# A nanobody against tRNA1(Val) (adenine(37)-N6)-methyltransferase

The target was tRNA1(Val) (adenine(37)-N6)-methyltransferase from Bacillota: MTNPILKDGERIDQLFSTDVKIIQNKEVFSYSIDSVLLSRFPKIPKKGLIVDLCSGNGAVGLFASTRTEAPITLVELQERLADMAQRSVTLNQLEDQVTVVNDDLKNLLDHTPRSQVDLILCNPPYFKATETSKKNLSEHYLLARHEITTNLEEICQVARHALKSNGRIAMVHRPDRFLDIIDTMRQYNLAPKRIQFIYPKMGREANMLLIEAIKDGSTDGLKILPPLFVHKKNGDYTDEIFEIYFGKKAESES

The starting nanobody, numbered sequentially along its chain: QVQLVESGGGVVQTGDSLMLSCTVSGHIPSSSVTGWFRQTPRKQREFVAAISRSGGLTIYGNSVKGRFTVSRDNAKNMVYLRMNSLKPEDTAVYFCAVLTWPLGEDGTYYPSEYWGQGTQVTVSS

Predicted starting complex, target first:
């Protein structure tokens, strides 16, 4: 068993529903609930080729690895995050299944064969307005939106080239980017098929969006899935979140 | 900032009952799950039981279901694990943990975990 050396500020975390261990750093990168939700949202093919774009410390792909024999390629631009992901692969003894690539996602075809990928998972970076630019909020918002749109185009372009026909891309993103995501996916012949909105609790606006699209799919047949609520009114996590976190149904007691 | 202290461990006989306590102090985010875990020297950490903040939802690991009960007293900031019908294979260090995914200022949920130091339970044959 290889015992990886943790770097300053790192810890090993484990989702309770799985034996997979993830190296995290609170000040550099930690996975979020959206990574867990994305890893479970699409049907994971048992065999074939899977790619995790913008993989960060590898959480999405590593959580998916427990449900498949398929090789998984993690693609991450930032060397420090790719290093964390690689050490997590080693920690779980997954070197034979999971490959970490430290490269720009635009270069995906240098690492995977054209038109042969069955599933792409992507948790792209989110953007927010900074407190220091409140004076010009309108201009800051437009710049942030342009950066998000350009990133979506790059993701969808690479997905179109790498996915086989009827291959799938699944993405988690902010709901206020919904129309941009739909427009960009359709521009690249990625037909949206399943959409799920995630809400903090009943009565609040959605704060996360899961979407799955099929390369060369028909333009009809879109399903908007039942909403997922993170919390009950009393503050507890909902049964669905409990099951995702622990891997089994919670028991309600009186 | 959250601190957890387990107590109630000890040496007992096969078939005995034992109750572990976890005192939770500090400021706990509005949502949390409190769980019990155990670890033996030659095995990875095993999930034992978890309870929601309100106490209305519980989950048990397969090896302890039917024998162990998790409960809480929010007025005292205490979480309990009652262990009945103890077996030698229940011998382990038992840890209490508070787990939460608070909503951050950037609009996303990040995991935070707070762990106790553990308490030893030894079940003699």
């Amino acid at each position: 068993m290889t015992n990886p050396i943790l770097k300053d500020g790192e810890r090993i975390d484990q989702l309770f529903s799985t034996d997979v261990k993830i190296i995290q750093n609170k000040e550099v990168f930690s996975y979020s609930i959206d990574s867990v939700l994305l890893s479970r949202f699409p049907k994971i093919p048992k065999k074939g080729l899977i790619v995790d774009l913008c993989s960060g410390n590898g959480a999405v792909g590593l959580f998916a690895s427990t449900r498949t024999e398929a090789p998984i390629t993690l693609v991450e631009l930032q060397e420090r995050l790719a290093d964390m992901a690689q050490r997590s692969v080693t920690l779980n003894q997954l070197e034979d299944q999971v490959t970490v690539v430290n490269d720009d996602l635009k270069n995906l075809l240098d690492h995977t064969p054209r038109s042969q990928v069955d599933l792409i998972l992507c948790n792209p970076p989110y953007f927010k307005a900074t407190e220091t630019s409140k004076k010009n909020l309108s201009e800051h918002y437009l710049l942030a939106r342009h950066e998000i749109t350009t990133n979506l185009e790059e993701i969808c372009q690479v997905a179109r080239h790498a996915l086989k026909s009827n291959g799938r891309i699944a993405m988690v993103h902010r709901p206020d980017r919904f129309l941009d995501i739909i427009d960009t996916m359709r521009q690249y012949n990625l037909a949206p098929k399943r959409i799920q909105f995630i809400y903090p609790k009943m009565g609040r606006e959605a704060n996360m969006l899961l979407i799955e699209a099929i390369k060369d799919g028909s333009t009809d047949g879109l399903k908007i899935l039942p909403p997922l609520f993170v919390h009950k009114k009393n503050g507890d996590y909902t049964d669905e979140i409990f099951e995702i976190y622990f891997g089994k149904k919670a028991e309600s007691e009186s | 900032q959250v601190q957890l202290v387990e107590s109630g461990g000890g040496v007992v006989q096969t078939g005995d009952s034992l109750m572990l306590s976890c005192t939770v102090s500090g400021h706990i985010p509005s949502s949390s799950v409190t769980g019990w875990f155990r670890q033996t020297p030659r095995k990875q950490r095993e999930f034992v039981a978890a309870i929601s903040r309100s106490g209305g939802l519980t989950i048990y690991g397969n090896s302890v279901k039917g024998r162990f009960t998790v409960s809480r007293d929010n007025a005292k900031n205490m979480v309990y694990l009652r262990m009945n019908s103890l077996k030698p294979e229940d011998t382990a260090v038992y840890f209490c943990a508070v787990l939460t995914w608070p909503l951050g200022e950037d609009g996303t949920y990040y995991p935070s975990e707070y762990w106790g130091q553990g308490t030893q339970v030894t079940v003699s044959s």

All structures and outcomes here were computed rather than measured, and real binding may differ.

## CDR3 and the target's I33–D34 region

The first variant carried Y109M in the nanobody's CDR3. The tyrosine lay against the target's I33 and M208, and its backbone was hydrogen-bonded to that of I33. The swap was predicted to impair binding severely, and the starting design was kept. The variant could not be placed on the target with confidence, so there were no new contacts to read. Methionine is hydrophobic but flexible, and perhaps could not stand in for a broad, rigid ring.

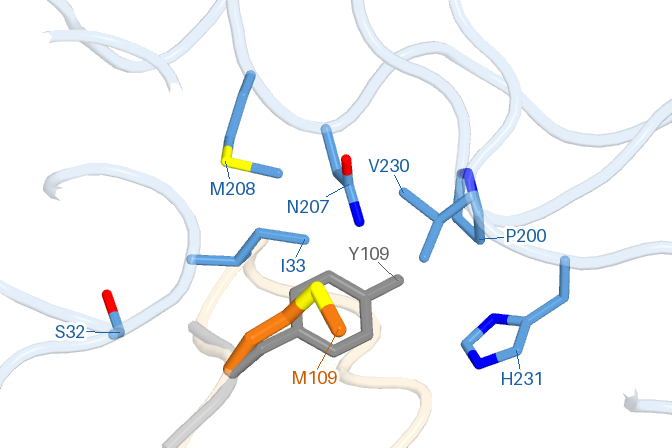
Y109M near the target's I33, N207 and M208, with the old side chain gray, the new one orange and the target's residues blue. These views use one predicted model apiece and draw its polar contacts as dashes; the text goes by what most predictions agree on, which may be fewer bonds.

Next door, T108R replaced a threonine that only grazed the target's D34. This variant was far superior by the score and became the best design so far. The arginine lay along the target's S32 and D34, formed a salt bridge with D34, and hydrogen-bonded to N123 and the backbone of P124. Elsewhere, the binder's T100 gained a hydrogen bond to the target's Y237, while L99 lost touch with the target's F16. The likely explanation was reach and charge: arginine could carry a positive, hydrogen-donating group into an acidic, polar site that threonine had left largely unused.

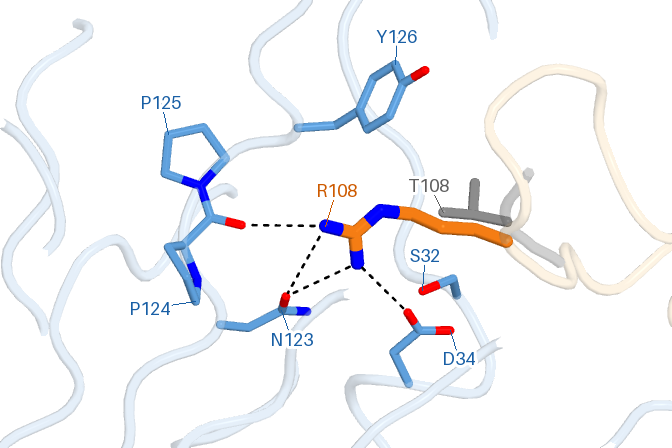
T108R with the target's S32, D34, N123 and P124.

D106T, in the same loop, changed an aspartate that by then made only glancing contact with the target's Y126. Predicted binding fell sharply, and the aspartate stayed. The threonine just brushed the target's N207, and the binder's S52 came away from the target's F242. These small changes did not explain so large a loss. The aspartate may have helped to shape CDR3 itself.

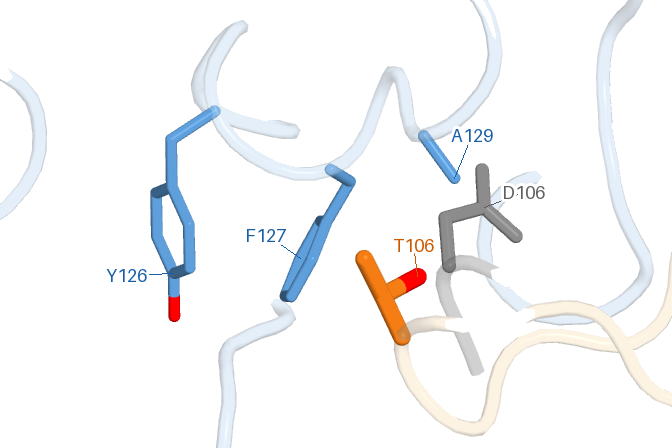
D106T beside the target's Y126, F127 and A129.

## CDR2 and the target's D236 and F242

Two CDR2 swaps came together, G56S and I59V. G56 shared a backbone hydrogen bond with the target's E253, and I59 rested on its F242, F246, K248 and A250. The variant was about level by the score, and neither swap was kept. The serine preserved the backbone bond and added a hydrogen bond to D236, while the shorter valine held the same neighbors except A250. In the binder's framework, F47 gained contact with the target's F16 and W115 lost it. Both swaps may have been harmless, or their effects may have canceled.

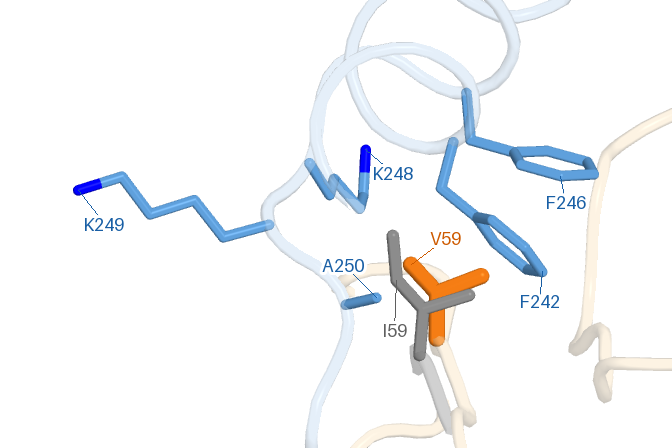
I59V with the target's F242, F246, K248 and A250.

S54R altered a CDR2 serine that hydrogen-bonded to the target's D236 through both its backbone and its side chain. Predicted binding was essentially unchanged, so the serine remained. The arginine kept the backbone bond, formed a salt bridge with D236, and reached N234, bonding to its backbone. However, the binder's neighboring R53 lost its own backbone bond to D236. One workable way of holding the aspartate seemed to have been traded for another.

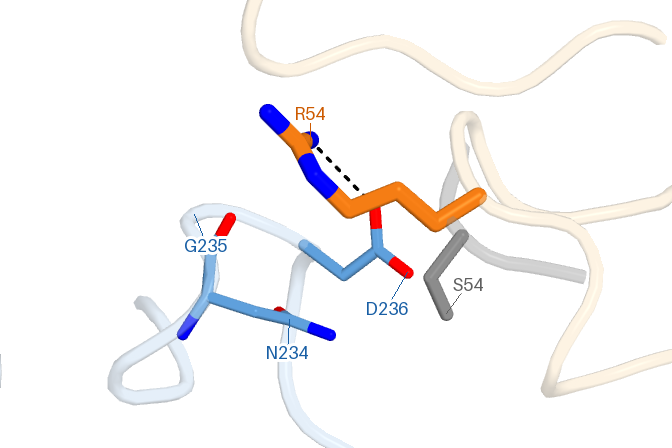
S54R at the target's N234, G235 and D236.

## CDR3 from the target's M208 to Y31 and F246

Y109V removed the CDR3 tyrosine that now contacted the target's I33, M208 and V230, with hydrogen bonds to N207 and the backbone of I33. The variant was far inferior by the score and was dropped. As with methionine, the prediction found no reliable placement for the nanobody. Valine is too short to cover the same surface and has no hydroxyl, which suggested that being hydrophobic was not enough here.

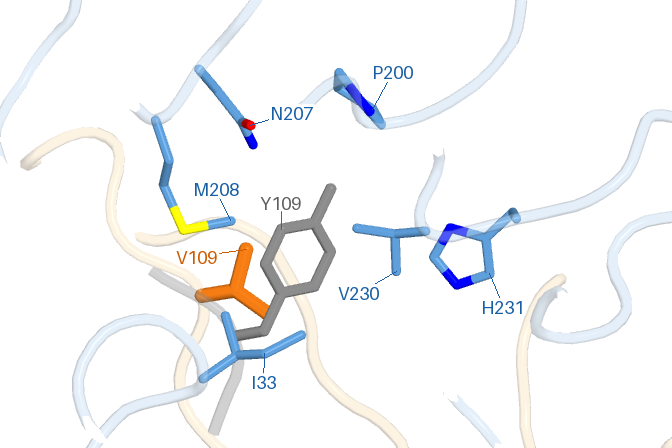
Y109V among the target's I33, N207, M208 and V230.

P111Q and E113Q were made together, toward the end of CDR3. The proline leaned on the target's Y31, and the glutamate hydrogen-bonded to its Y245. The pair was predicted to improve binding, and both swaps joined T108R in the best design so far. Q111 touched the target's Y31 and Y245 and hydrogen-bonded to Y31, including a backbone-to-backbone bond. Q113 kept the bond to Y245, lay against D13 and bonded to the backbone of Q14. Nearby, the binder's Y110 lost contact with Y31, while F47 gained it with F16.

Either swap could plausibly have helped. Replacing proline frees a backbone NH for hydrogen bonding, and replacing glutamate removed a negative charge that had sat close to the target's D13 in the starting design. Neither was tested alone, so the gain belonged to the pair.

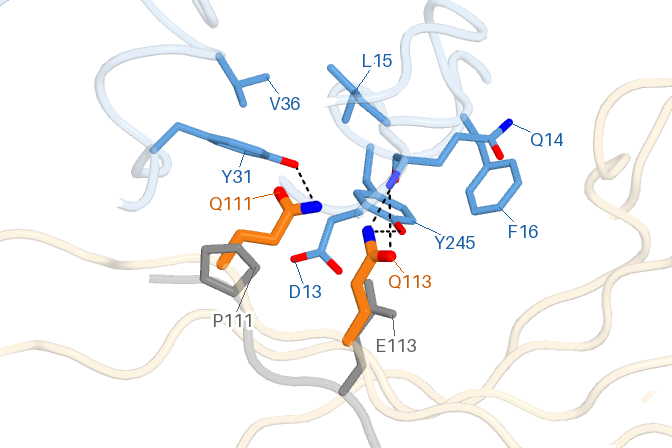
P111Q and E113Q with the target's D13, Q14, Y31 and Y245.

At the base of CDR3, L99F replaced a leucine that rested against the target's Y245. The variant was superior by the score, and F99 was carried forward. The phenylalanine contacted the target's F246 instead, one residue along the same helix. A flat ring probably fitted this aromatic surface better than the branched leucine had.

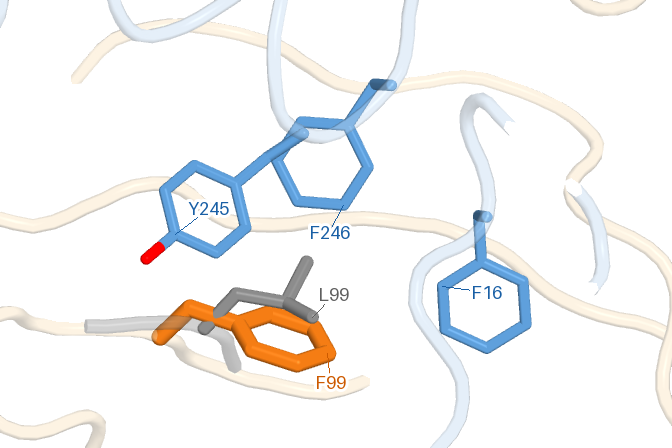
L99F near the target's F16, Y245 and F246.

F99M then exchanged that ring, seated against the target's F246, for a flexible chain. This was predicted to impair binding, and the phenylalanine was retained. Methionine hardly reached F246. The binder's framework also loosened, with F37 leaving F246 and R45 leaving the target's Q14 and F16. New hydrogen bonds from the binder's R53 to D236 and N62 to K248 evidently did not compensate. The ring may have supported the surrounding framework contacts as well as making its own.

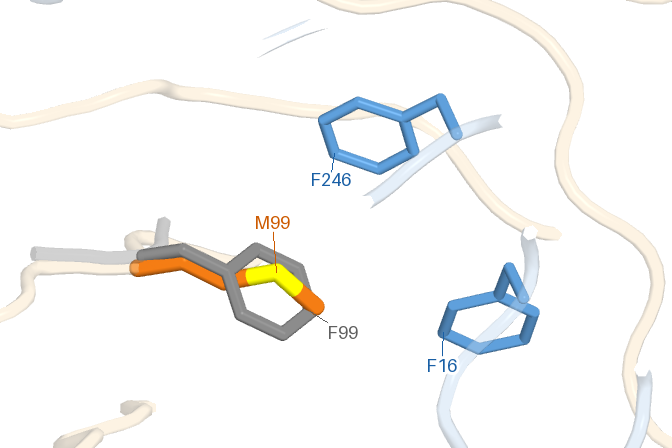
F99M with the target's F16 and F246.

## The CDR2 edge of the interface

L57M changed a CDR2 leucine lying against the target's D239 and F242. It made no appreciable difference to the score and was not adopted. Methionine touched the same residues, and the binder's A50 gained contact with F242. This position seemed to accept either medium-sized hydrophobic side chain.

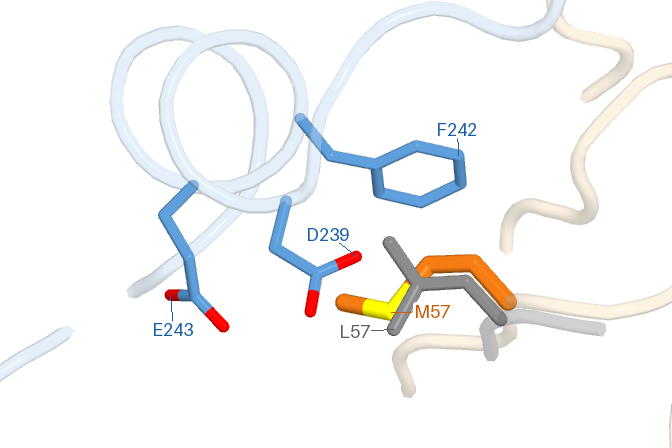
L57M beside the target's D239, F242 and E243.

S54K replaced the serine whose backbone and hydroxyl both bonded to the target's D236. The variant was far inferior by the score, and the serine again stayed. Lysine lay against D236 with neither a hydrogen bond nor a salt bridge, and the nanobody shifted on the target. Arginine had been tolerated in an earlier background, so length or positive charge alone was an unlikely cause. What serine and arginine shared, and lysine lacked in the model, was polar bonding to D236.

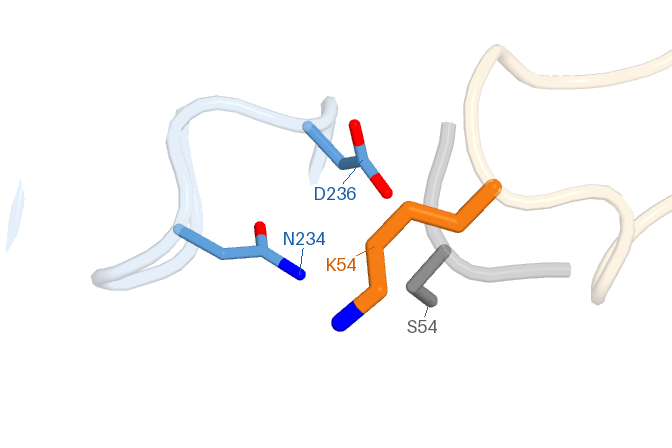
S54K with the target's N234 and D236.

## CDR3 against the target's hydrophobic surfaces

T100V and W101F altered adjacent CDR3 residues. T100 hydrogen-bonded to the target's Y237. W101 spanned the target's I33, Y237, Y245 and F246, bonding to Y245 and, through its own backbone, to Y237. Together the swaps were predicted to impair binding greatly, and both were discarded. Valine, lacking a hydroxyl, only skimmed Y237. Phenylalanine kept the backbone bond and contact with both tyrosines, but lost I33, F246 and the hydrogen bond to Y245. The binder's Q113 also lost a bond to the target's D13, and gains at S31, F99 and Q111 did not offset the damage. The smaller ring and the missing hydroxyl were both plausible causes, but this variant could not separate them.

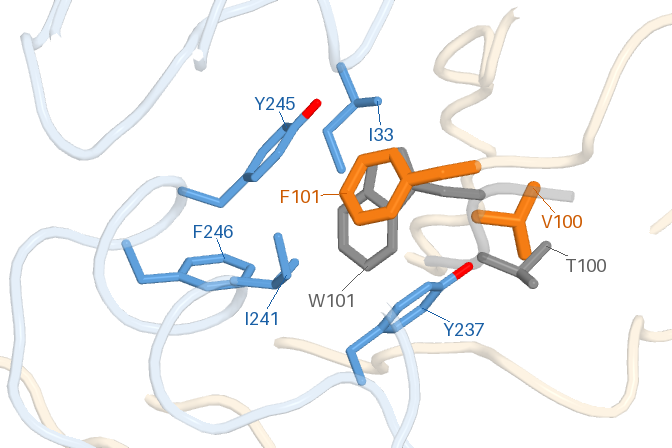
T100V and W101F with the target's I33, Y237, Y245 and F246.

F99I put a branched side chain in place of the ring that met the target's F246. It was inferior by the score, leaving F99 in place. Isoleucine made only faint contact with the target's F16 and F246. The binder's R45 again lost Q14 and F16, and Q113 lost its bond to D13. With leucine, methionine and isoleucine all behind phenylalanine, an aromatic ring appeared to suit this spot best.

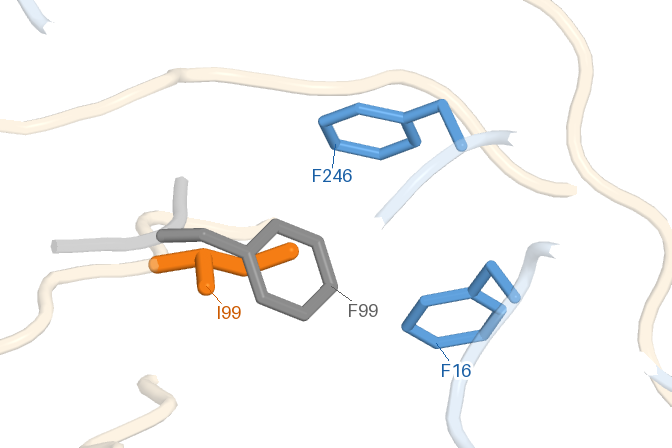
F99I near the target's F16 and F246.

W101Y changed only the tryptophan that bridged the target's I33, Y237, Y245 and F246. A large loss of binding was predicted, and the tryptophan was kept. Like phenylalanine, tyrosine held on to Y237 and Y245 but missed I33, F246 and the hydrogen bond to Y245. Framework contacts from the binder's F37 and R45 were lost too. Changing this position alone was therefore enough to do the harm, probably because a single ring could not reproduce the span of the indole or the placement of its NH.

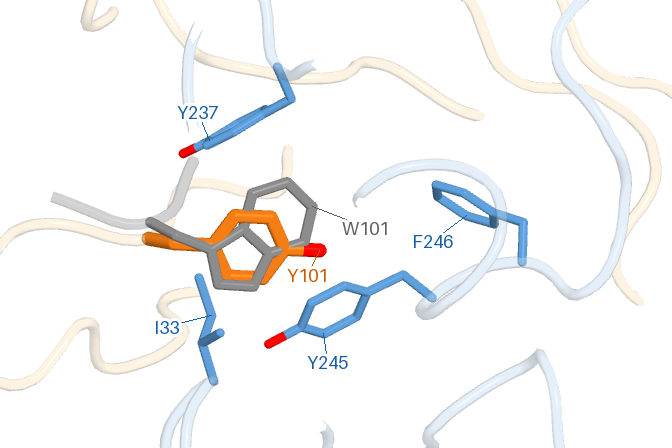
W101Y among the target's I33, Y237, Y245 and F246.

Y109R replaced the tyrosine lying against the target's I33, N207, M208 and V230 and bonded to N207. By the score it was far inferior, and it was not carried forward. Arginine retained only the backbone bond to I33. Contacts rearranged elsewhere, with the binder's S31 losing the target's G235, F37 moving from F246 to Q14, and R45 leaving F16. A flexible, charged chain was presumably a poor match for this largely nonpolar site, where methionine and valine had also failed to replace the ring.

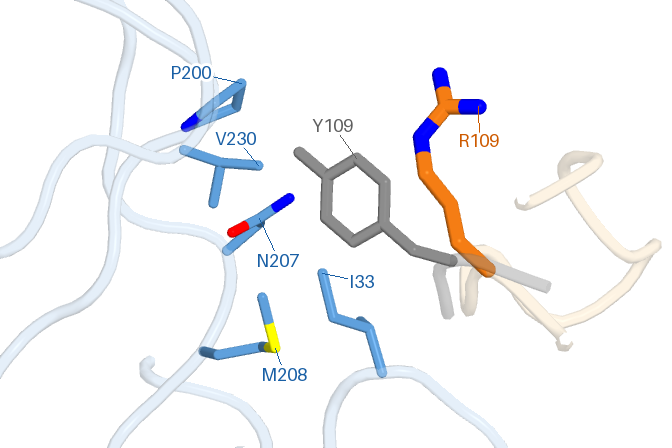
Y109R with the target's I33, N207, M208 and V230.

## The complex as a whole

The best design overall combined L99F, T108R, P111Q and E113Q, all in CDR3. It was far superior to the start by the score, and its interface was predicted with confidence. Q113 hydrogen-bonded to the target's D13 in this model, although the contacts seen earlier for Q111 were no longer evident.

Its sequence was: QVQLVESGGGVVQTGDSLMLSCTVSGHIPSSSVTGWFRQTPRKQREFVAAISRSGGLTIYGNSVKGRFTVSRDNAKNMVYLRMNSLKPEDTAVYFCAVFTWPLGEDGRYYQSQYWGQGTQVTVSS

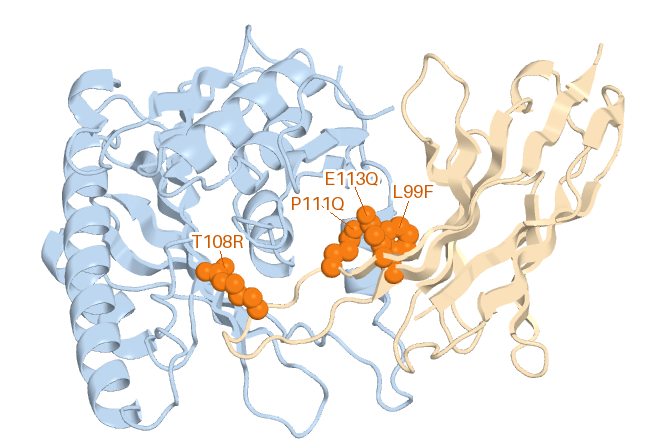
The final complex, with the target pale blue, the binder pale orange and the side chains that differ from the start as orange spheres.

## What this target wants from a binder

The predictions favored large aromatic side chains at the heart of the interface: the binder's W101 across the target's I33, Y237, Y245 and F246, Y109 against I33, N207, M208 and V230, and F99 against F246. The binder's V33, F37, F47, L57 and I59 completed the hydrophobic cover over the target's F16, F242 and F246, with some latitude seen at 57 and 59.

Around that core, the predictions favored well-placed polar groups: arginine at binder position 108 for the target's D34, N123 and P124, and a residue at 54 that could bond to D236, serine being sufficient. Glutamines at 111 and 113 were favored as a pair, leaving a neutral side chain beside the target's D13.

They argued against a smaller ring at 101, non-aromatic residues at 99 or 109, lysine at 54 and threonine in place of D106, even though that aspartate had little direct contact with the target.